Recognition of a Streptomyces virion structural protein by a minibinder

A glutamate stood between a leucine and an isoleucine on one strand of the target, a virion structural protein from Streptomyces, placing a negative charge in a largely nonpolar stretch. An 80-residue minibinder was modelled against this site. Every structure and binding effect described here was predicted by computation, not measured.

Target sequence: MATPISFFRGTAPTTLTTAYTVPEAGTAIVTNIVAANPGTAVGAVVVKLDGVEILPAVGIAAKGVLTLEINQVISEDQTIQVQGSGSACTLHVCGVEVV

Starting binder: GEVNPPTKANARLMFKIYKKGGINVKRVSYYNPEADEEVEVEEEEEEVDEEELEQEVKEEAKQAPWLAKLYQSLKKAASQ

Predicted starting complex, target first:
Amino acid sequence: MATPISFFRGTAPTTLTTAYTVPEAGTAIVTNIVAANPGTAVGAVVVKLDGVEILPAVGIAAKGVLTLEINQVISEDQTIQVQGSGSACTLHVCGVEVV
Amino acid sequence: GEVNPPTKANARLMFKIYKKGGINVKRVSYYNPEADEEVEVEEEEEEVDEEELEQEVKEEAKQAPWLAKLYQSLKKAASQ
């Protein structure tokens, strides 16, 4: 069964936080990441997939938006971790969970 | 340097780094209203020369250090 889901949605936390762990016998496909900065100063976001930084504190300009369209598979017990710094950014990480 | 938002050149390198690092990337898009910049990079099937990429990353990382971090992160992951 393949289900569209949001792995994380909200303000990027200031400490590296595990937002999602792939369930037993599951697979997740990350398809979209959106980082938006509603503030007046530069913010930065970190996204790690299975411990790999695919966004390594990438700066997001004031009122700016960064969007990634990808197709990255992670498997049982692998994680999605998120973090923000500077101006608080809104982060959306979504895709499909297959169980 | 401090945290610097992507430029058009940075976004293109970011896309190439993802491809070389085994990330199935389809699009990188960035909007910076303060600089009136809109950038969109879409998938290309062209082969990426790793030595040329490394040189370009080193040059651009002088202004955008996060590019070097991205390159090293994905290079390390690909070697596992």

The binder's first strand paired its backbone with target V65, T67 and that glutamate, E69. Its N-terminal loop lay over target V42, V58 and A61, while its first and third helices approached the region around target I54. Each design altered the binder and was compared with the parent, the best design up to that point.

The first design carried N4→K + V28→I + E60→Y. Loop residue N4 had grazed target G59, strand residue V28 had rested on target L68, and E60, in the second helix, had no lasting contact. The design matched the parent in silico and was not kept. K4 and I28 made the same contacts and Y60 made none, suggesting room for a slightly larger aliphatic group at 28.

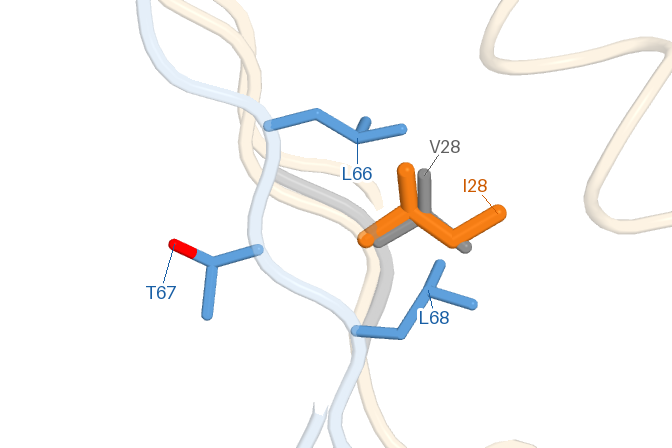
V28→I beside target L66, T67 and L68, with the old side chain gray, the new one orange and target residues blue. Dashes in these pictures mark polar contacts in a single prediction; the text goes by what most predictions agree on, which may be fewer bonds.

Next came S29→T + K69→R. Binder S29 had paired with the backbone of target T67, and K69, in the third helix, had leaned on target P56. Performance in silico was level, so the parent stayed. T29 added a hydrogen bond to target T67 and R69 one to the backbone of target P56, but such bonds may merely have replaced bonds to water.

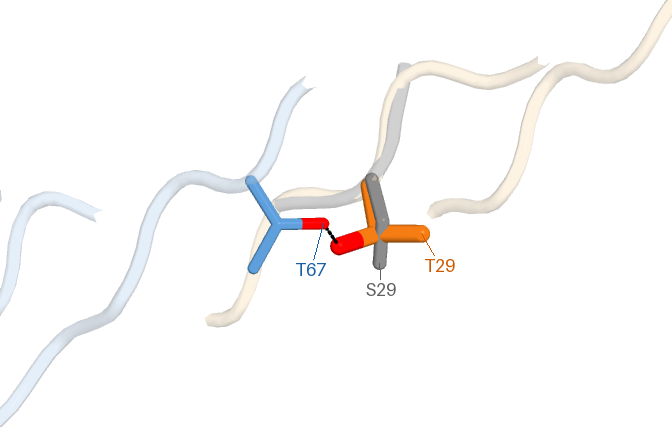
S29→T beside target T67.

In I23→N + R27→N + A77→S, the old residues had touched target Q72, E69 and V52 respectively, R27 forming a salt bridge. This design underperformed in silico. N23 gained a hydrogen bond to target Q72, N27 kept only its backbone pairing, and S77 left target V52. Either loss, or the greater polarity at 23, could have been responsible.

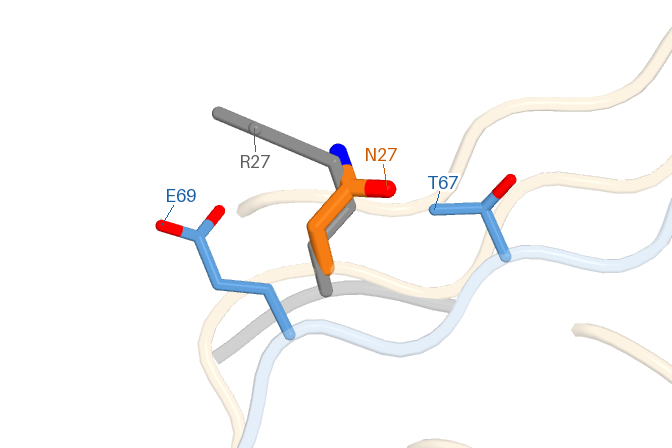
R27→N beside target T67 and E69.

P5→G + V25→L + R27→E altered that arginine again, along with loop residues that had met target V42 and A61 (P5) and target I70 (V25). The design ran even with the parent in silico and was set aside. G5 bonded to the backbone of target G59, L25 shifted to target L68, and E27 stayed paired with target E69 despite their like charges. The salt bridge therefore seemed dispensable, unless the other changes compensated.

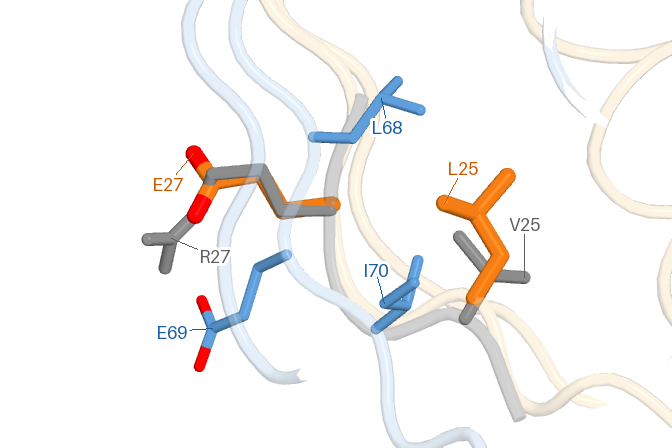
R27→E + V25→L beside target L68, E69 and I70.

V25→R + Y31→V replaced the valine against target I70 and a strand tyrosine paired with target V65. In silico, the result underperformed. V31 preserved the backbone pairing, whereas R25 only skimmed target E69 and I70. Lost nonpolar contact at 25 was a plausible cause, though it was not isolated.

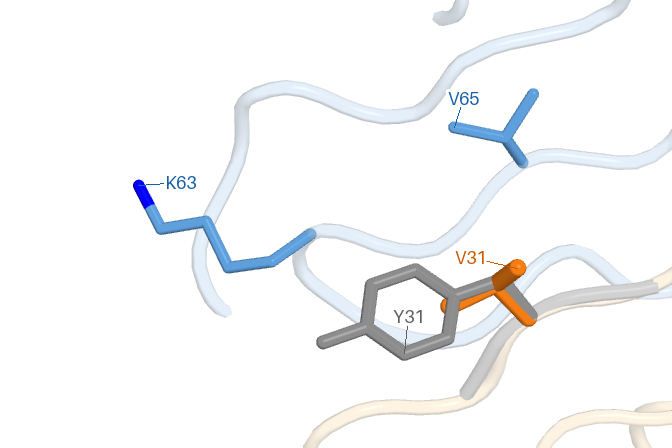
Y31→V beside target K63 and V65.

Another design combined Y18→N + E34→S. From the first helix, Y18 had lain against target I54 and L68 and hydrogen-bonded to the I54 backbone; loop residue E34 had brushed target A62. The design underperformed badly in silico, and no reliable binding arrangement emerged. Asparagine was probably too short and polar to stand in for tyrosine, although a contribution from S34 could not be excluded.

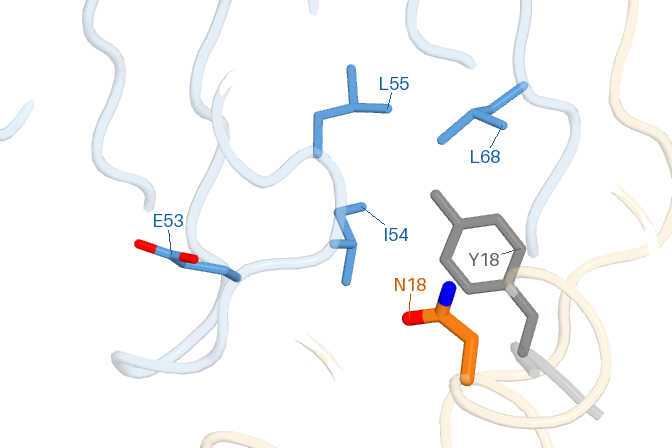
Y18→N with target E53, I54, L55 and L68.

P6→I + S29→T + K69→R joined the earlier pair, facing target T67 and P56, to a change at the loop proline on target V58. This design outperformed the parent in silico and replaced it. I6 kept target V58, reached target L66 and made a backbone hydrogen bond with target G59, while R69 again bonded to target P56. Since the pair alone had been neutral, I6 was the likely source of the gain: unlike proline, it offered a backbone NH and a projecting nonpolar side chain.

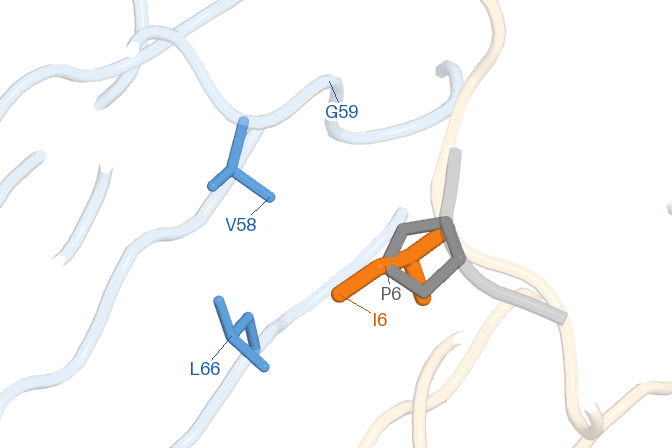
P6→I beside target V58, G59 and L66.

On this parent came V25→W + R27→N + L70→H. V25 and R27 had engaged target I70 and E69, and binder L70, in the third helix, had covered target I54 and P56. It underperformed by a wide margin in silico. W25 spanned target L68 and I70, N27 lost the salt bridge, and H70 traded target I54 for E53, while binder I6 lost its backbone bond. A polar ring may have suited the leucine's nonpolar patch poorly.

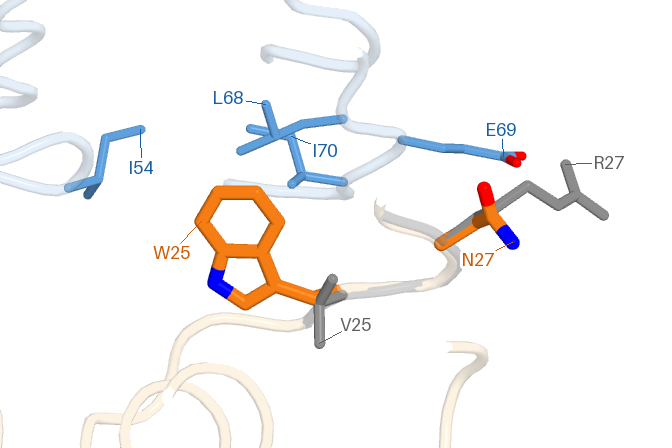
R27→N + V25→W beside target I54, L68, E69 and I70.

I23→V + R27→V + L70→P changed the same arginine and leucine, plus the loop isoleucine on target Q72. The design severely underperformed in silico and could not be placed on the target with confidence. With no contacts to interpret, one possibility was that proline, lacking the NH a helix needs, disrupted the third helix.

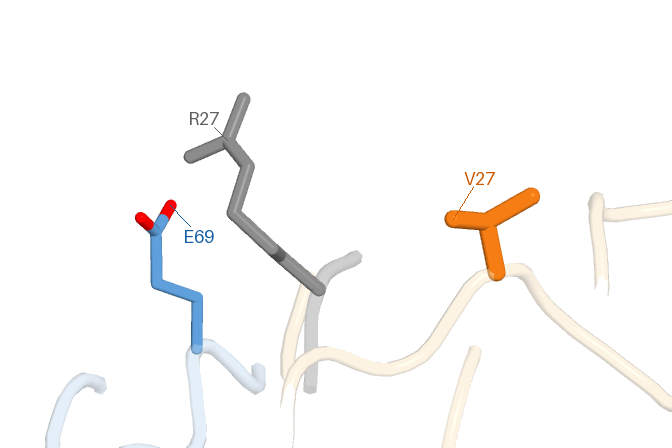
R27→V beside target E69, with the variant laid onto the parent's pose.

In K26→Y + R69→E + L70→K, strand residue K26 had paired with target E69, R69 had held target P56, and L70 had covered target I54 and P56. The parent far outperformed this design in silico. Y26 extended to target I70 and N71, but binder E69 lost contact and K70 made only a hydrogen bond to the backbone of target E53. Binder I6 lost its backbone bond, as it had with H70, suggesting that the helix's nonpolar footing also helped position the loop.

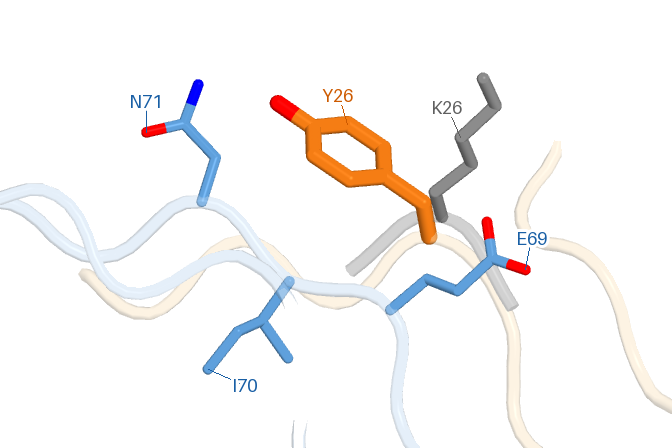
K26→Y beside target E69, I70 and N71.

G21→F + K26→N altered a first-helix glycine with no stable contact and the lysine on target E69. It outperformed in silico and became the parent. F21 remained off the target and N26 kept the lysine's contacts, so neither directly explained the gain. Elsewhere, binder M14 reached target V58, N32 regained target A61 and R69 formed a salt bridge with target E53, while some contacts lapsed, including binder I6 with target L66.

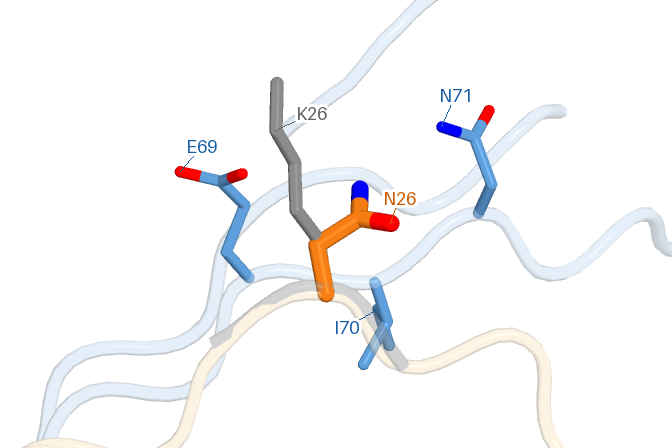
K26→N beside target E69, I70 and N71.

N4→K + I6→M + S73→A followed. I6 had engaged target V58 and G59, N4 had grazed target G59, and third-helix S73 had brushed target V52 and E53. The design outperformed its parent in silico, and all three changes were carried forward. K4 and A73 stayed peripheral, while M6 kept the isoleucine's contacts and recovered target L66. Methionine's longer, flexible chain was a plausible reason, though it was not tested alone.

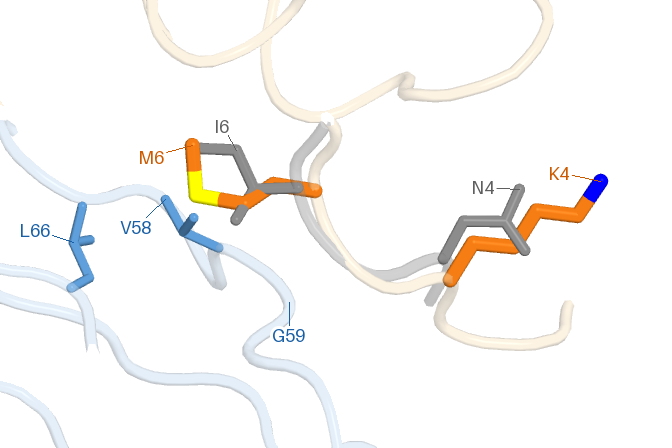
I6→M + N4→K beside target V58, G59 and L66.

In V25→K + Y30→W + W66→V, V25 had touched target I70, strand residue Y30 had linked target L66 and the A61 backbone, and third-helix W66 had covered target P56 and V58. In silico it underperformed heavily. W30 kept target L66 but lost the hydrogen bond, and K25 and V66 made only glancing contact. Lost nonpolar coverage and the missing tyrosine hydroxyl could each have contributed.

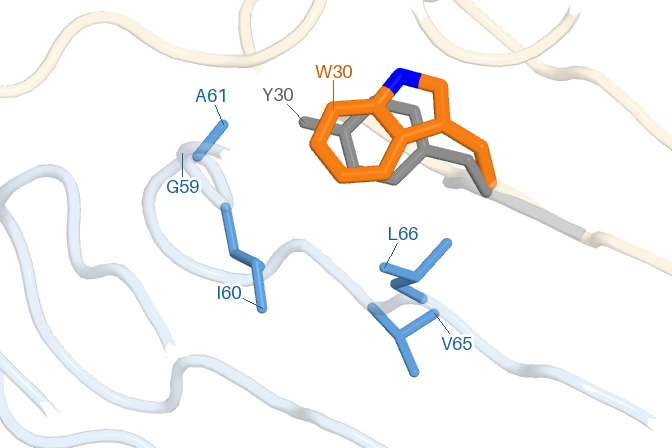
Y30→W beside target G59, I60, A61, V65 and L66.

N32→D + E44→G replaced a strand asparagine against target A61 and a loop glutamate with no steady partner. The design greatly underperformed in silico. D32 disengaged, binder Y30 lost target A61 and L66, and M6 lost target V58, although binder Y31 and P33 gained contacts. A charge beside target A61 may have unsettled this region, or glycine may have loosened the fold.

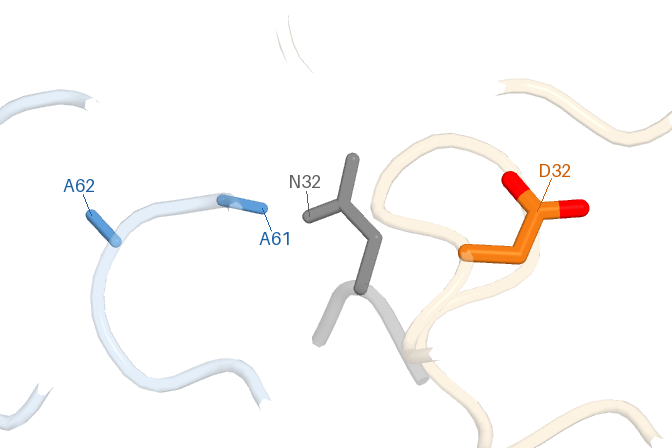
N32→D beside target A61 and A62.

With M6→I + K20→L + T29→I, the changes fell on the methionine over target V58 and L66, a first-helix lysine off the interface, and the threonine bonded to target T67. The design underperformed in silico. Backbone bonds survived, but I6 missed target L66 and I29 lacked the side-chain hydrogen bond. This fitted a preference for methionine at 6 without proving it.

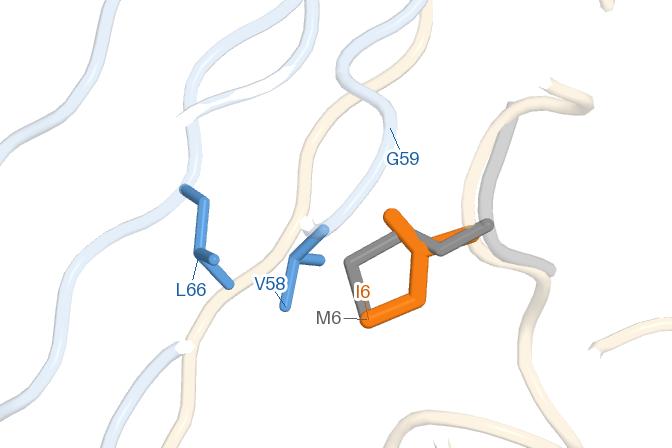
M6→I beside target V58, G59 and L66.

V25→Y + V28→D + T29→R altered residues that had faced target I70, L68 and T67 respectively. It underperformed sharply in silico. Y25 gained a backbone bond with target E69, but binder N24 lost target N71 and Q72, and R29 kept only backbone pairing. D28 bonded to the backbone of target E69 while lying against target L68, probably a costly setting for a carboxylate.

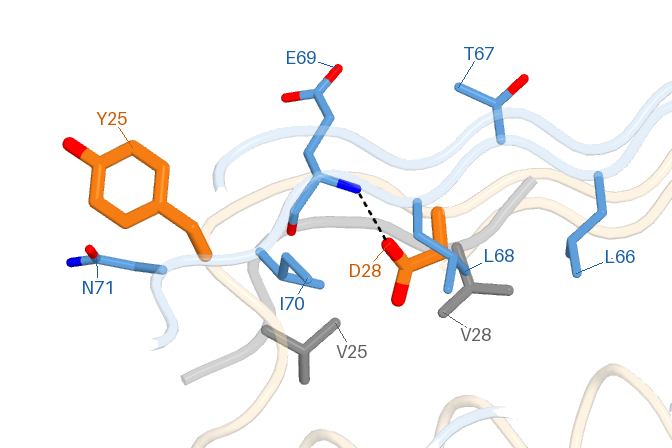
V25→Y + V28→D beside target L66 through N71.

In Y18→F + A73→S + L74→Q, Y18 had bonded to the backbone of target I54 and touched target L68, while A73 and L74 had skimmed the surface around target V52. The design underperformed the parent in silico. F18 lay against target I54 and L68 without the hydrogen bond, S73 and Q74 bonded to the backbone of target E53, and binder I23 and N24 lost target Q72. Together with the asparagine variant, this suggested that both ring and hydroxyl mattered at 18, though neither change was isolated.

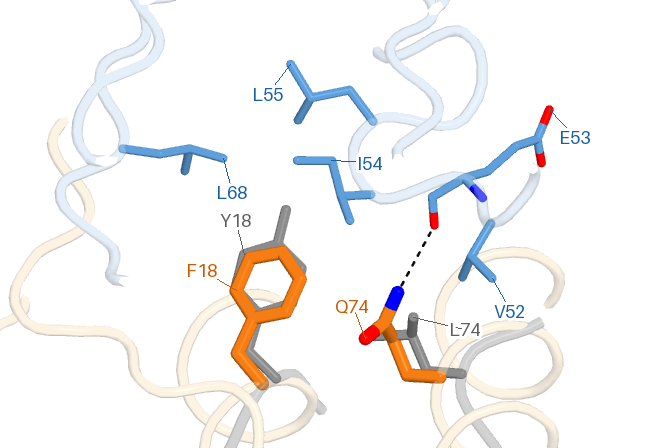
Y18→F + L74→Q beside target V52, E53, I54, L55 and L68.

The best design was thus the parent produced by N4→K + I6→M + S73→A. Relative to the start it carried N4→K + P6→M + G21→F + K26→N + S29→T + K69→R + S73→A. It far outperformed the starting binder in silico, and its interface was predicted with confidence.

Final binder: GEVKPMTKANARLMFKIYKKFGINVNRVTYYNPEADEEVEVEEEEEEVDEEELEQEVKEEAKQAPWLARLYQALKKAASQ

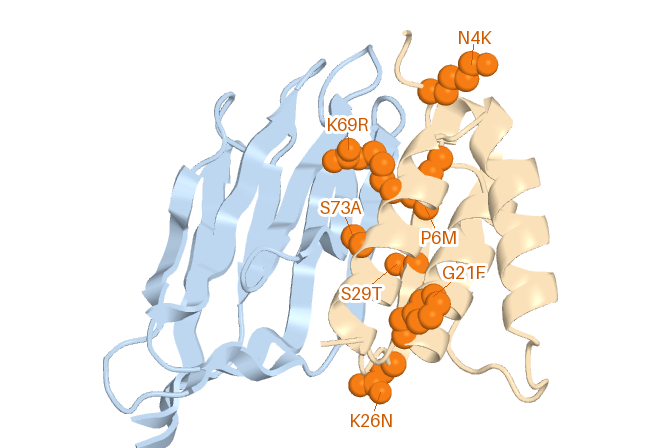
The whole final complex, with the target pale blue, the binder pale orange and side chains that differ from the start as orange spheres.

The predictions favored a binder strand paired with target V65, T67 and E69, with nonpolar side chains covering the adjacent surface. The clearest preference was at binder position 6, for a hydrophobic residue able to reach target V58 and L66 and bond through its backbone to target G59. On the weaker evidence of combined changes, they favored tyrosines at binder 18 and 30 for both packing and hydrogen bonding, modest aliphatic residues at 25 and 28, neutral asparagine at 32, and tryptophan at 66 with leucine at 70 over target I54, P56 and V58. Designs fared worse when they included polar residues or proline at binder 70, charged or aromatic residues at 25, aspartate at 28 or 32, or small residues at 18 or 66. A positive charge opposite target E69 appeared optional, and added hydrogen bonds alone brought no predicted gain.